# Editing a minibinder against RuvA

The target is the Holliday junction branch migration complex subunit RuvA, from Alphaproteobacteria: MIAQLSGRLVSADLTNLILDVQGVGYLIHATGRTLAQIGQPGDMVTLVTELLVREDSLTLYGFKDTAEQAAFRMLQTVQGVGAKAALSILTTLPADELSQAILAGDKAMVSRADGIGPKLAQRIINELAHKLPASLNTGPAPFDLASAGGLEGCG

The starting design is a 69-residue minibinder: SLSYLRGKRLSRRVAQQLLDIMDIFAEQNPGDEELIREMLEYYEPVEPSMSKAQKRRFKRIIKKARRPQ

The predicted pose of the binder on its target:
């Protein structure tokens, strides 16, 4: 339905932006990476968008491109990864680096994302290795070097 | 697609918000066949959550979206 929006940037903060499309303000949640590159108020902006509907909520997400959107969708297929966690991961790792980390079994890289502890990072790697291109599957157990990360908060 | 909501009940508020957004997009994008297709795909799984009045509203929204520019 809402696949793409183009309009003037009204404002942006650390988690969302407001885009004026023909006089209607859209509140759009995006990755911190996309928000950092979004530009200044008054700039014309185009985003790939996705409307996420739950029983009790309706939220609009925006992405710089279809690769970021695909990664956002793929991440949410993992139990324990909701939209906020998916945005956090993609703030830390662009889609291509996320794919590389998954193929390499690098849970330390995945757990760099705020709110992603080692157990959830391992689950992400285990579950998503089968959903990436099958040309290489290098997911042995990840190195222990980053297992002491201080941001354990996975459910 | 909202197929993951099939068999689940949208709150009355969320159902109304969804129609509000569709109405805005139909007004801003007359004759957009891809938008119409997407709205139908979004609506079909959640139709059981809609009241009789909301179902009539969706039909009007689709009719509006089908108008030429």
């Amino acid at each position: 339905m809402i696949a793409q929006l183009s309009g003037r940037l009204v404002s942006a903060d650390l988690t969302n932006l407001i885009l004026d499309v023909q006089g209607v303000g859209y509140l759009i949640h995006a990755t911190g990476r996309t928000l950092a590159q979004i530009g200044q108020p008054g700039d014309m902006v185009t985003l790939v968008t996705e409307l996420l509907v739950r029983e009790d909520s309706l939220t609009l997400y925006g992405f710089k491109d279809t690769a970021e959107q695909a990664a956002f969708r793929m991440l949410q297929t993992v139990q324990g990864v909701g939209a906020k966690a998916a945005l956090s991961i993609l703030t830390t790792l662009p889609a291509d680096e996320l794919s590389q980390a998954i193929l390499a079994g690098d849970k330390a890289m995945v757990s760099r994302a705020d709110g992603i502890g080692p157990k959830l990072a391992q689950r992400i790697i285990n579950e998503l290795a089968h959903k990436l291109p099958a040309s290489l599957n290098t997911g042995p157990a990840p190195f222990d070097l980053a297992s002491a990360g201080g941001l354990e908060g996975c459910g | 697609s909202l197929s993951y909501l099939r068999g689940k009940r949208l709150s009355r508020r969320v159902a109304q918000q969804l129609l509000d957004i569709m109405d805005i997009f139909a007004e801003q994008n007359p004759g957009d066949e891809e938008l119409i297709r997407e709205m139908l795909e979004y609506y079909e799984p959640v139709e059981p959550s809609m009241s009789k009045a909301q179902k009539r509203r969706f039909k009007r929204i689709i009719k509006k979206a089908r108008r030429p520019q």

The site lies mostly on the target's strands, covering M1 to S6, V21, Y26 and much of the stretch from T49 to L60, with Q22, E55 and D56 in loops. The binder meets it with an N-terminal loop and two helices. Every structure and outcome here comes from a structural model, so these are plausible predictions that no experiment has checked.

Trial 1. R9K/F25E/Q28Y ranks far worse than the starting design, and no reliable pose emerges. Binder R9, in the N-terminal loop, only grazes target E55. On helix 1, F25 rests against target I2 and Y26, while Q28 hydrogen bonds to target Y26 and the backbone of V21. A charge in place of the ring, or a bulky ring in place of the amide, could disrupt this patch.

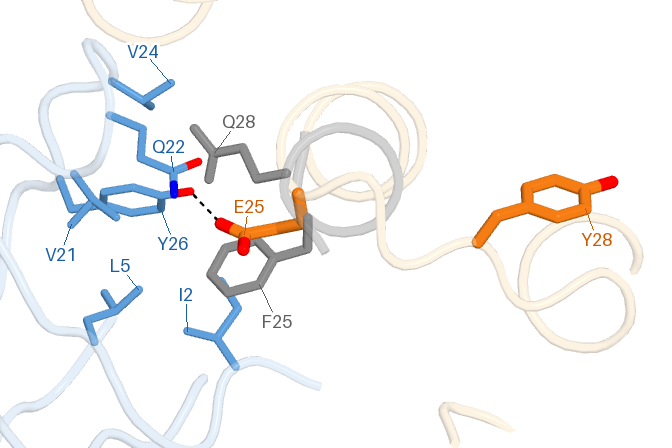
F25E and Q28Y near target I2, V21, Q22 and Y26, with old side chains in gray, new ones in orange and target residues in blue. Here and below, any dashes link polar atoms that lie close in one sampled model; the discussion ignores those that don't recur across predictions.

Trial 2. L2M/L5F/R13F is predicted to diminish binding. Both loop leucines originally lean on target V53, and R13 on helix 1 hydrogen bonds to the backbone of target D56, which a phenylalanine side chain cannot do. The new placement is uncertain, and no single edit can be blamed.

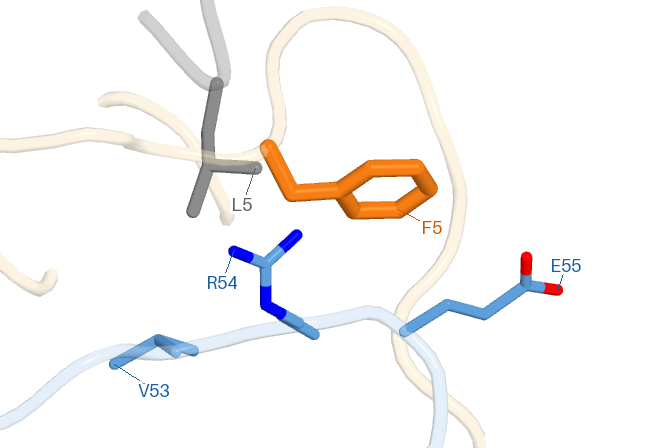
L5F beside target V53, R54 and E55.

Trial 3. With S11A/I21E/E38T, the design is predicted to bind much more weakly and finds no clear pose. The edits touch separate anchors: loop residue S11 bonds to the backbone of target E55, I21 on helix 1 covers target L51 and L58, and E38 on helix 2 bonds to the backbone of target M1 and I2. Putting a carboxylate against those leucines is one likely cost.

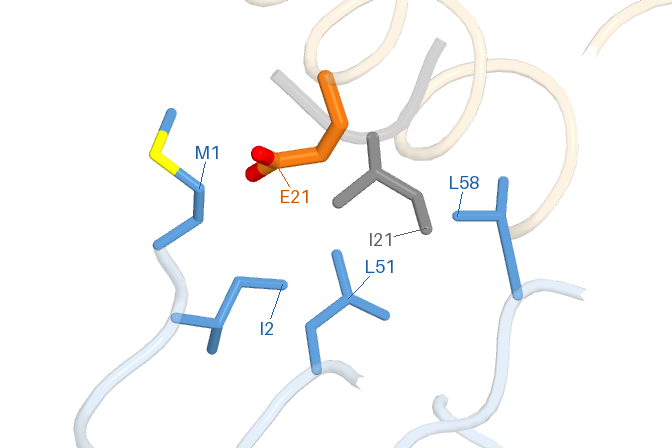
I21E near target M1, I2, L51 and L58.

Trial 4. L5R/V14S/Q28S ranks far worse, again without a trustworthy pose. Arginine puts a charge where binder L5 meets target V53. The serines shrink V14, which nestles against target E55, D56 and S57 from helix 1, and Q28, which reaches target V21 and Y26. Lost packing and lost reach may both contribute.

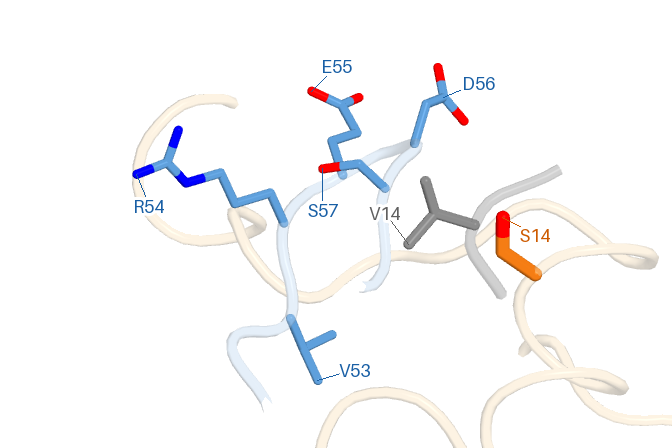
V14S beside the target stretch from V53 to S57.

Trial 5. L2Y on its own is predicted to diminish binding. The leucine touches target V53, and a larger, more polar ring may fit there less easily, but the pose is too uncertain to tell.

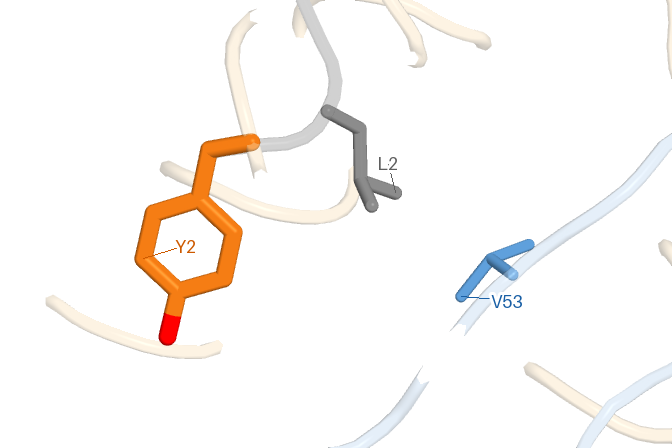
L2Y next to target V53.

Trial 6. L5V ranks worse and leaves the binder's placement unresolved. Valine is still hydrophobic, but it is shorter than leucine and branches closer to the backbone, so it may fall short of target V53.

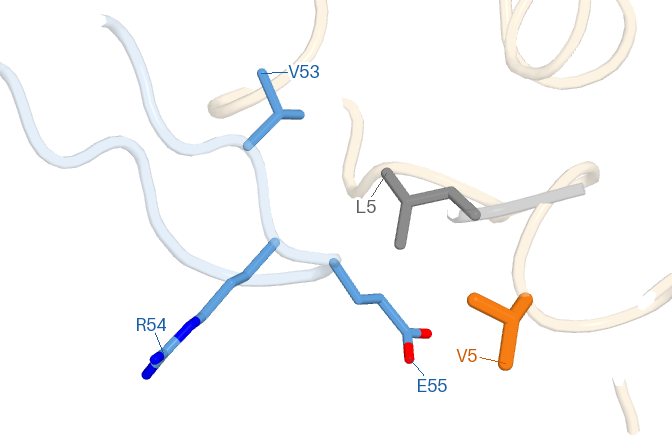
L5V alongside target V53, R54 and E55.

Trial 7. The L5F/V14I/E38D design is predicted to bind more weakly. Binder F5 still contacts target V53, and I14 adds target L58 to the valine's neighbors. The shorter D38 touches target M1 but loses the backbone hydrogen bonds, and binder K8 comes away from target E55. These losses may outweigh the extra packing.

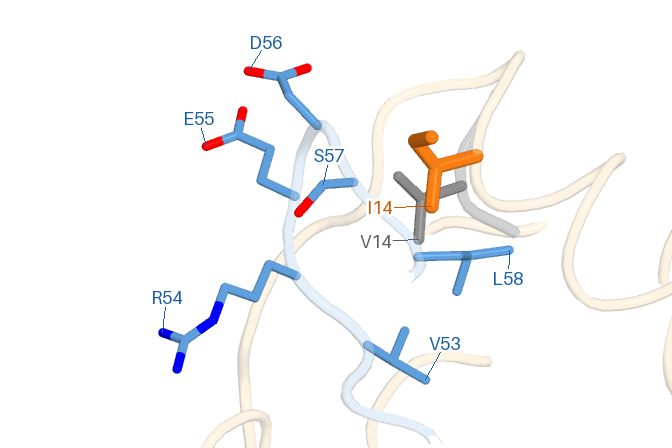
V14I among target E55, D56, S57 and L58.

Trial 8. L5D is predicted to diminish binding. The aspartate makes no lasting contact with the target, and binder K8 again leaves target E55. A small, charged side chain is a poor partner for target V53, and the neighboring loop probably loosens as a result.

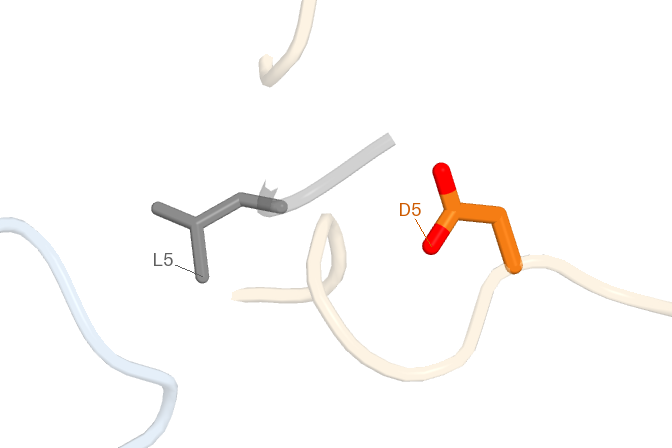
L5D, with the old binder overlaid on the new pose and no target residue near enough to draw.

Trial 9. M50F is predicted to boost binding greatly and becomes the best design so far. Neither side chain at this loop position keeps contact with the target, yet helix 1 changes partners. Binder I24 moves from target V24 to V21, F25 trades target I2 for A3, and Q28 now bonds to the backbone of target S6. Binder V14 also leaves target E55. The phenylalanine may act through the binder's own fold, though the contacts do not show how.

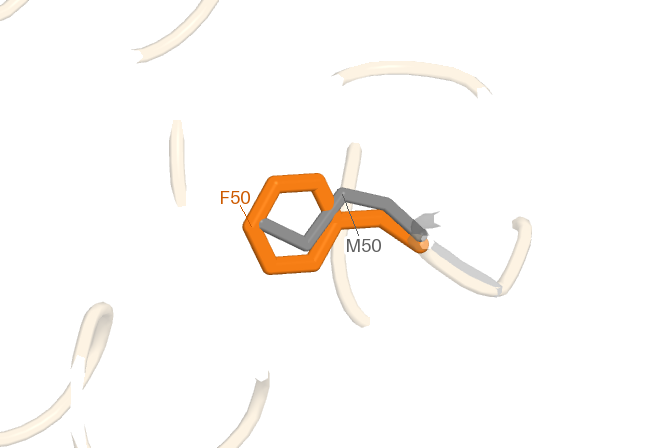
M50F, with the old binder superimposed on the new pose and no target residue within drawing range.

Trial 10. E38Q ranks far worse than the M50F design. The glutamate lies against target M1 and bonds to the backbone of I2, whereas glutamine merely brushes M1. Binder I24 and F25 return to their earlier partners, target V24 and I2. The two side chains are nearly the same size, so the carboxylate, a stronger hydrogen bond acceptor, probably helps hold the newer arrangement.

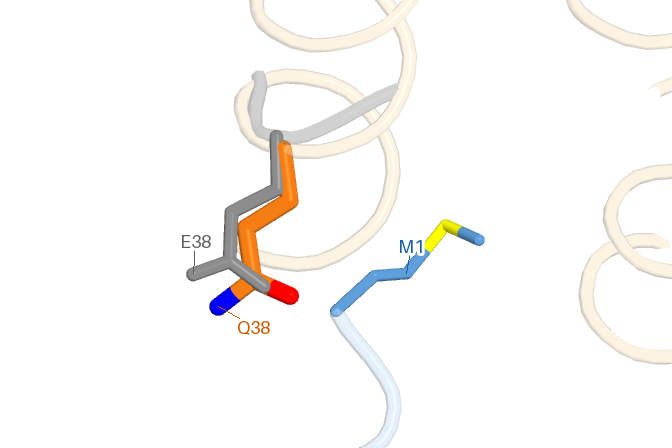
E38Q near target M1, with the old binder overlaid on the new pose.

Trial 11. I24V is predicted to bind more tightly and joins M50F in the best design so far. The smaller side chain on helix 1 keeps its contact with target V21, while binder L10 loses target V53. Valine may simply fit more comfortably, but the contacts offer no clear reason for the gain.

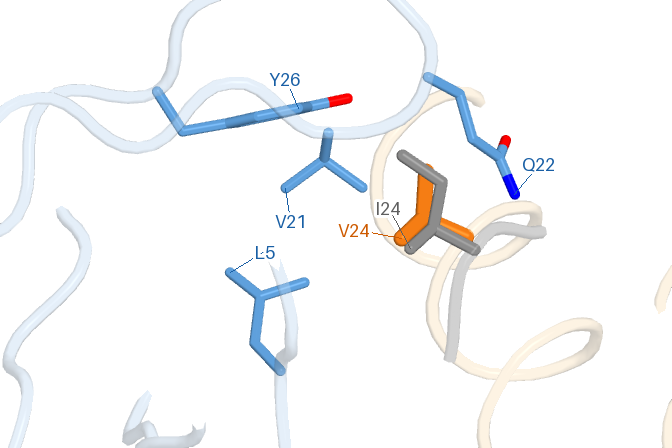
I24V near target L5, V21, Q22 and Y26.

Trial 12. Y4W/K8R/Q28E ranks worse. In the binder's loop, W4 spreads over target V53, R54 and E55 but gives up the tyrosine's bond to the V53 backbone, and R8 stays on target E55. Binder E28 keeps the bond to the target S6 backbone and adds one to target Q22. Meanwhile binder L5 loses target V53 and R54, and binder V24 loses target V21, so the new contacts seem to come at the expense of useful ones.

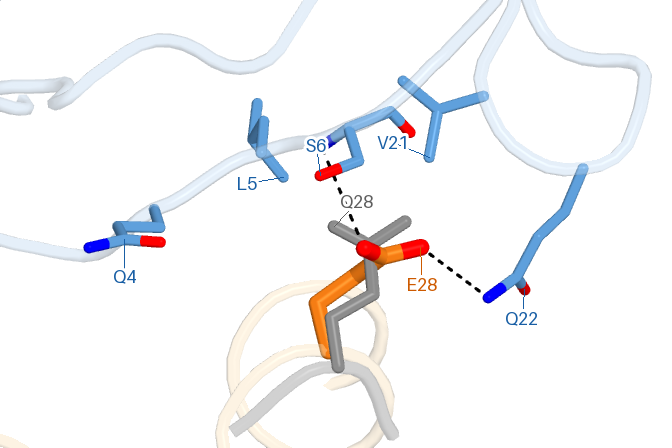
Q28E beside target S6, V21 and Q22.

Trial 13. E38Q, now with I24V present, is predicted to diminish binding sharply. Glutamine stays against target M1 this time, but the bond to the I2 backbone is gone. Binder V24 slips from target V21 to target V24, and binder F25 from target M1 to I2. The repeated shift suggests that this position on helix 2 influences how helix 1 sits.

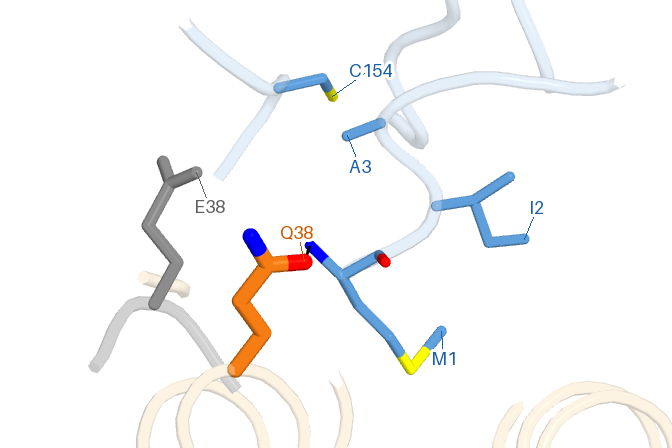
E38Q near target M1, I2, A3 and C154.

Trial 14. L2F/F25Y/E38Y ranks about level with the best design so far and is not kept. Binder F2 loses target V53. Binder Y25 preserves the packing on target M1, A3 and L5 and adds a hydrogen bond to target T49, while Y38 covers target M1 without bonding to I2. The glutamate can therefore be replaced in some settings, perhaps because the larger ring or the new T49 bond compensates.

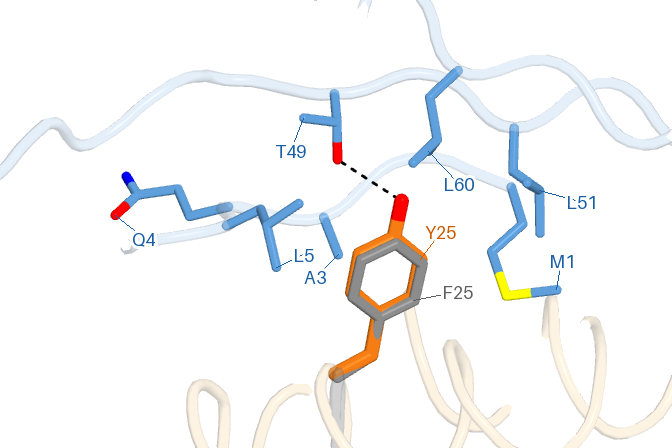
F25Y among target M1, A3, L5, T49 and L51.

Trial 15. S11N/E27P/N29D is predicted to bind far more weakly, with no dependable pose. Binder S11 pairs with the target E55 backbone, E27 only skims target Q22, and N29, just past helix 1, bonds to the backbone of target Q4. Proline could distort the end of the helix, and aspartate lacks asparagine's side-chain donor, but the effects cannot be separated.

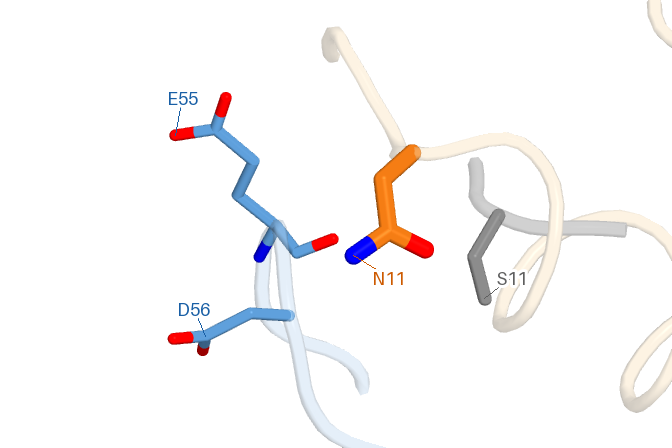
S11N next to target E55 and D56.

Trial 16. Q28Y by itself ranks far worse. The ring contacts target S6, V21 and Q22 but does not reproduce glutamine's bond to the S6 backbone. Binder V24 also loses target V21, and M39 on helix 2 loses target M1. Broader packing appears to be a poor substitute for a well-placed polar group.

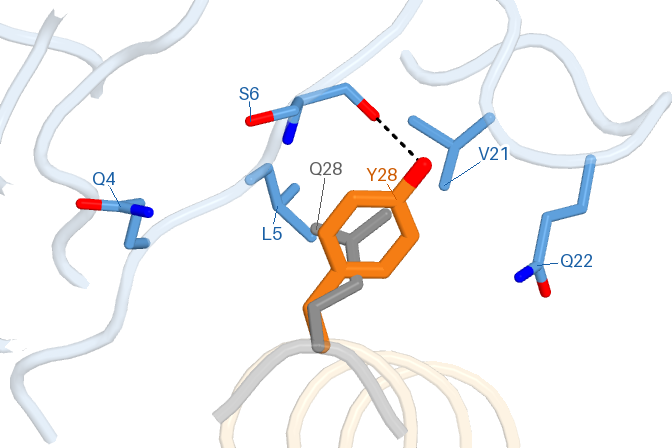
Q28Y near target S6, V21 and Q22.

Trial 17. R9K/S11D/P45V is predicted to boost binding, and all three edits enter the best design so far. Binder K9, like the arginine, scarcely meets target E55, and position 45 on helix 2 stays clear of the target. Binder D11 keeps the backbone-to-backbone bond with target E55 and adds contact with D56. Nearby, binder Y4, L10 and V14 gain packing on target V53, E55 and L58 respectively, though binder L2 leaves target V53 and I21 leaves target L51. The loop may be better seated, but no one edit can take the credit.

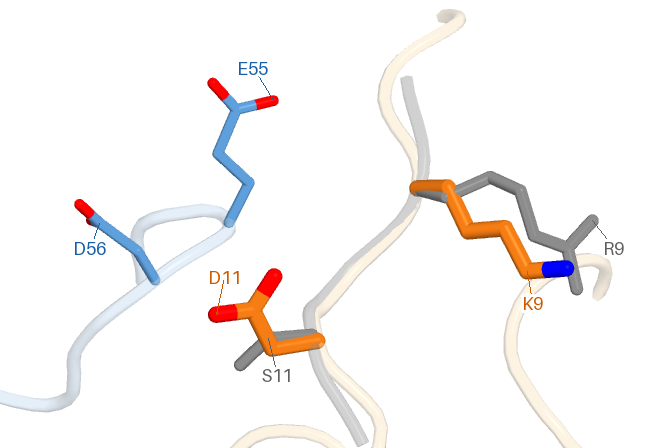
S11D and R9K beside target E55 and D56.

Trial 18. On this updated design, Q28Y is predicted to diminish binding greatly. Tyrosine rests on target S6 and V21, once more without the backbone bond. Binder I21 regains target L51, but F25 loses it, and L35 on helix 2 leaves target A3. The ring probably unsettles packing well beyond its own position.

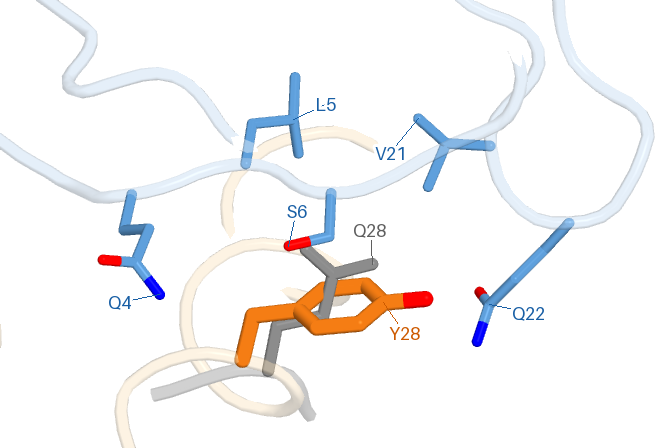
Q28Y alongside target Q4, S6, V21 and Q22.

Trial 19. L5Q ranks far worse. Leucine lies against target V53 and R54, while glutamine holds no stable contact. Binder Y4 loses its bond to the target V53 backbone, and binder K8 and L10 both leave target E55. The leucine seems to pin down the surrounding loop.

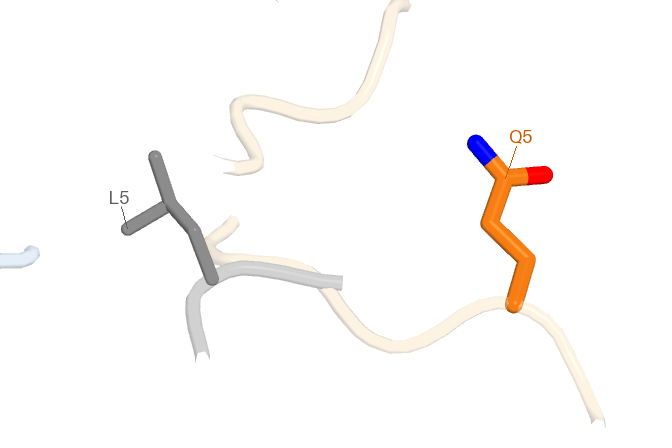
L5Q, with the old binder overlaid on the new pose and no target residue close enough to show.

The best design overall comes from trial 17 and carries R9K/S11D/I24V/P45V/M50F. It ranks far better than the start, with a confidently predicted interface.

Its sequence is: SLSYLRGKKLDRRVAQQLLDIMDVFAEQNPGDEELIREMLEYYEVVEPSFSKAQKRRFKRIIKKARRPQ

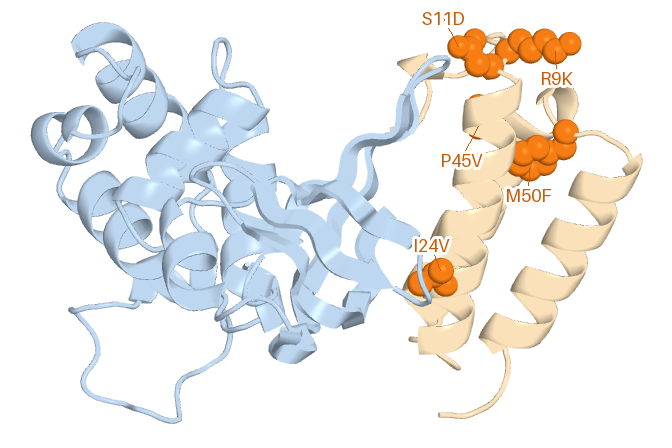
The whole final complex, with the target in pale blue, the binder in pale orange and the changed side chains as orange spheres.

The predictions favor a binder that combines hydrophobic packing with hydrogen bonds to the target's backbone. Around target V53 to L58, they favor leucine at binder position 5, where shorter or polar replacements rank worse. Binder Y4, D11 and R13 bond to the backbone of target V53, E55 and D56, and the hydrophobic V14 and L18 cover target L58.

On the adjoining strands, the preference is for an aromatic ring at binder position 25 over target M1, A3 and L5, and a small valine at 24 against target V21. Binder M22, L35, M39 and Y42 gather around target M1. Glutamate at 38, glutamine at 28 and asparagine at 29 reach the backbone of target I2, S6 and Q4. Away from the interface, phenylalanine is favored at binder position 50.

The clearest changes to avoid are a polar or charged residue at binder position 5, tyrosine at 28 and glutamine at 38. In these predictions, extra contact at one position often fails to help when an anchor beside it is lost.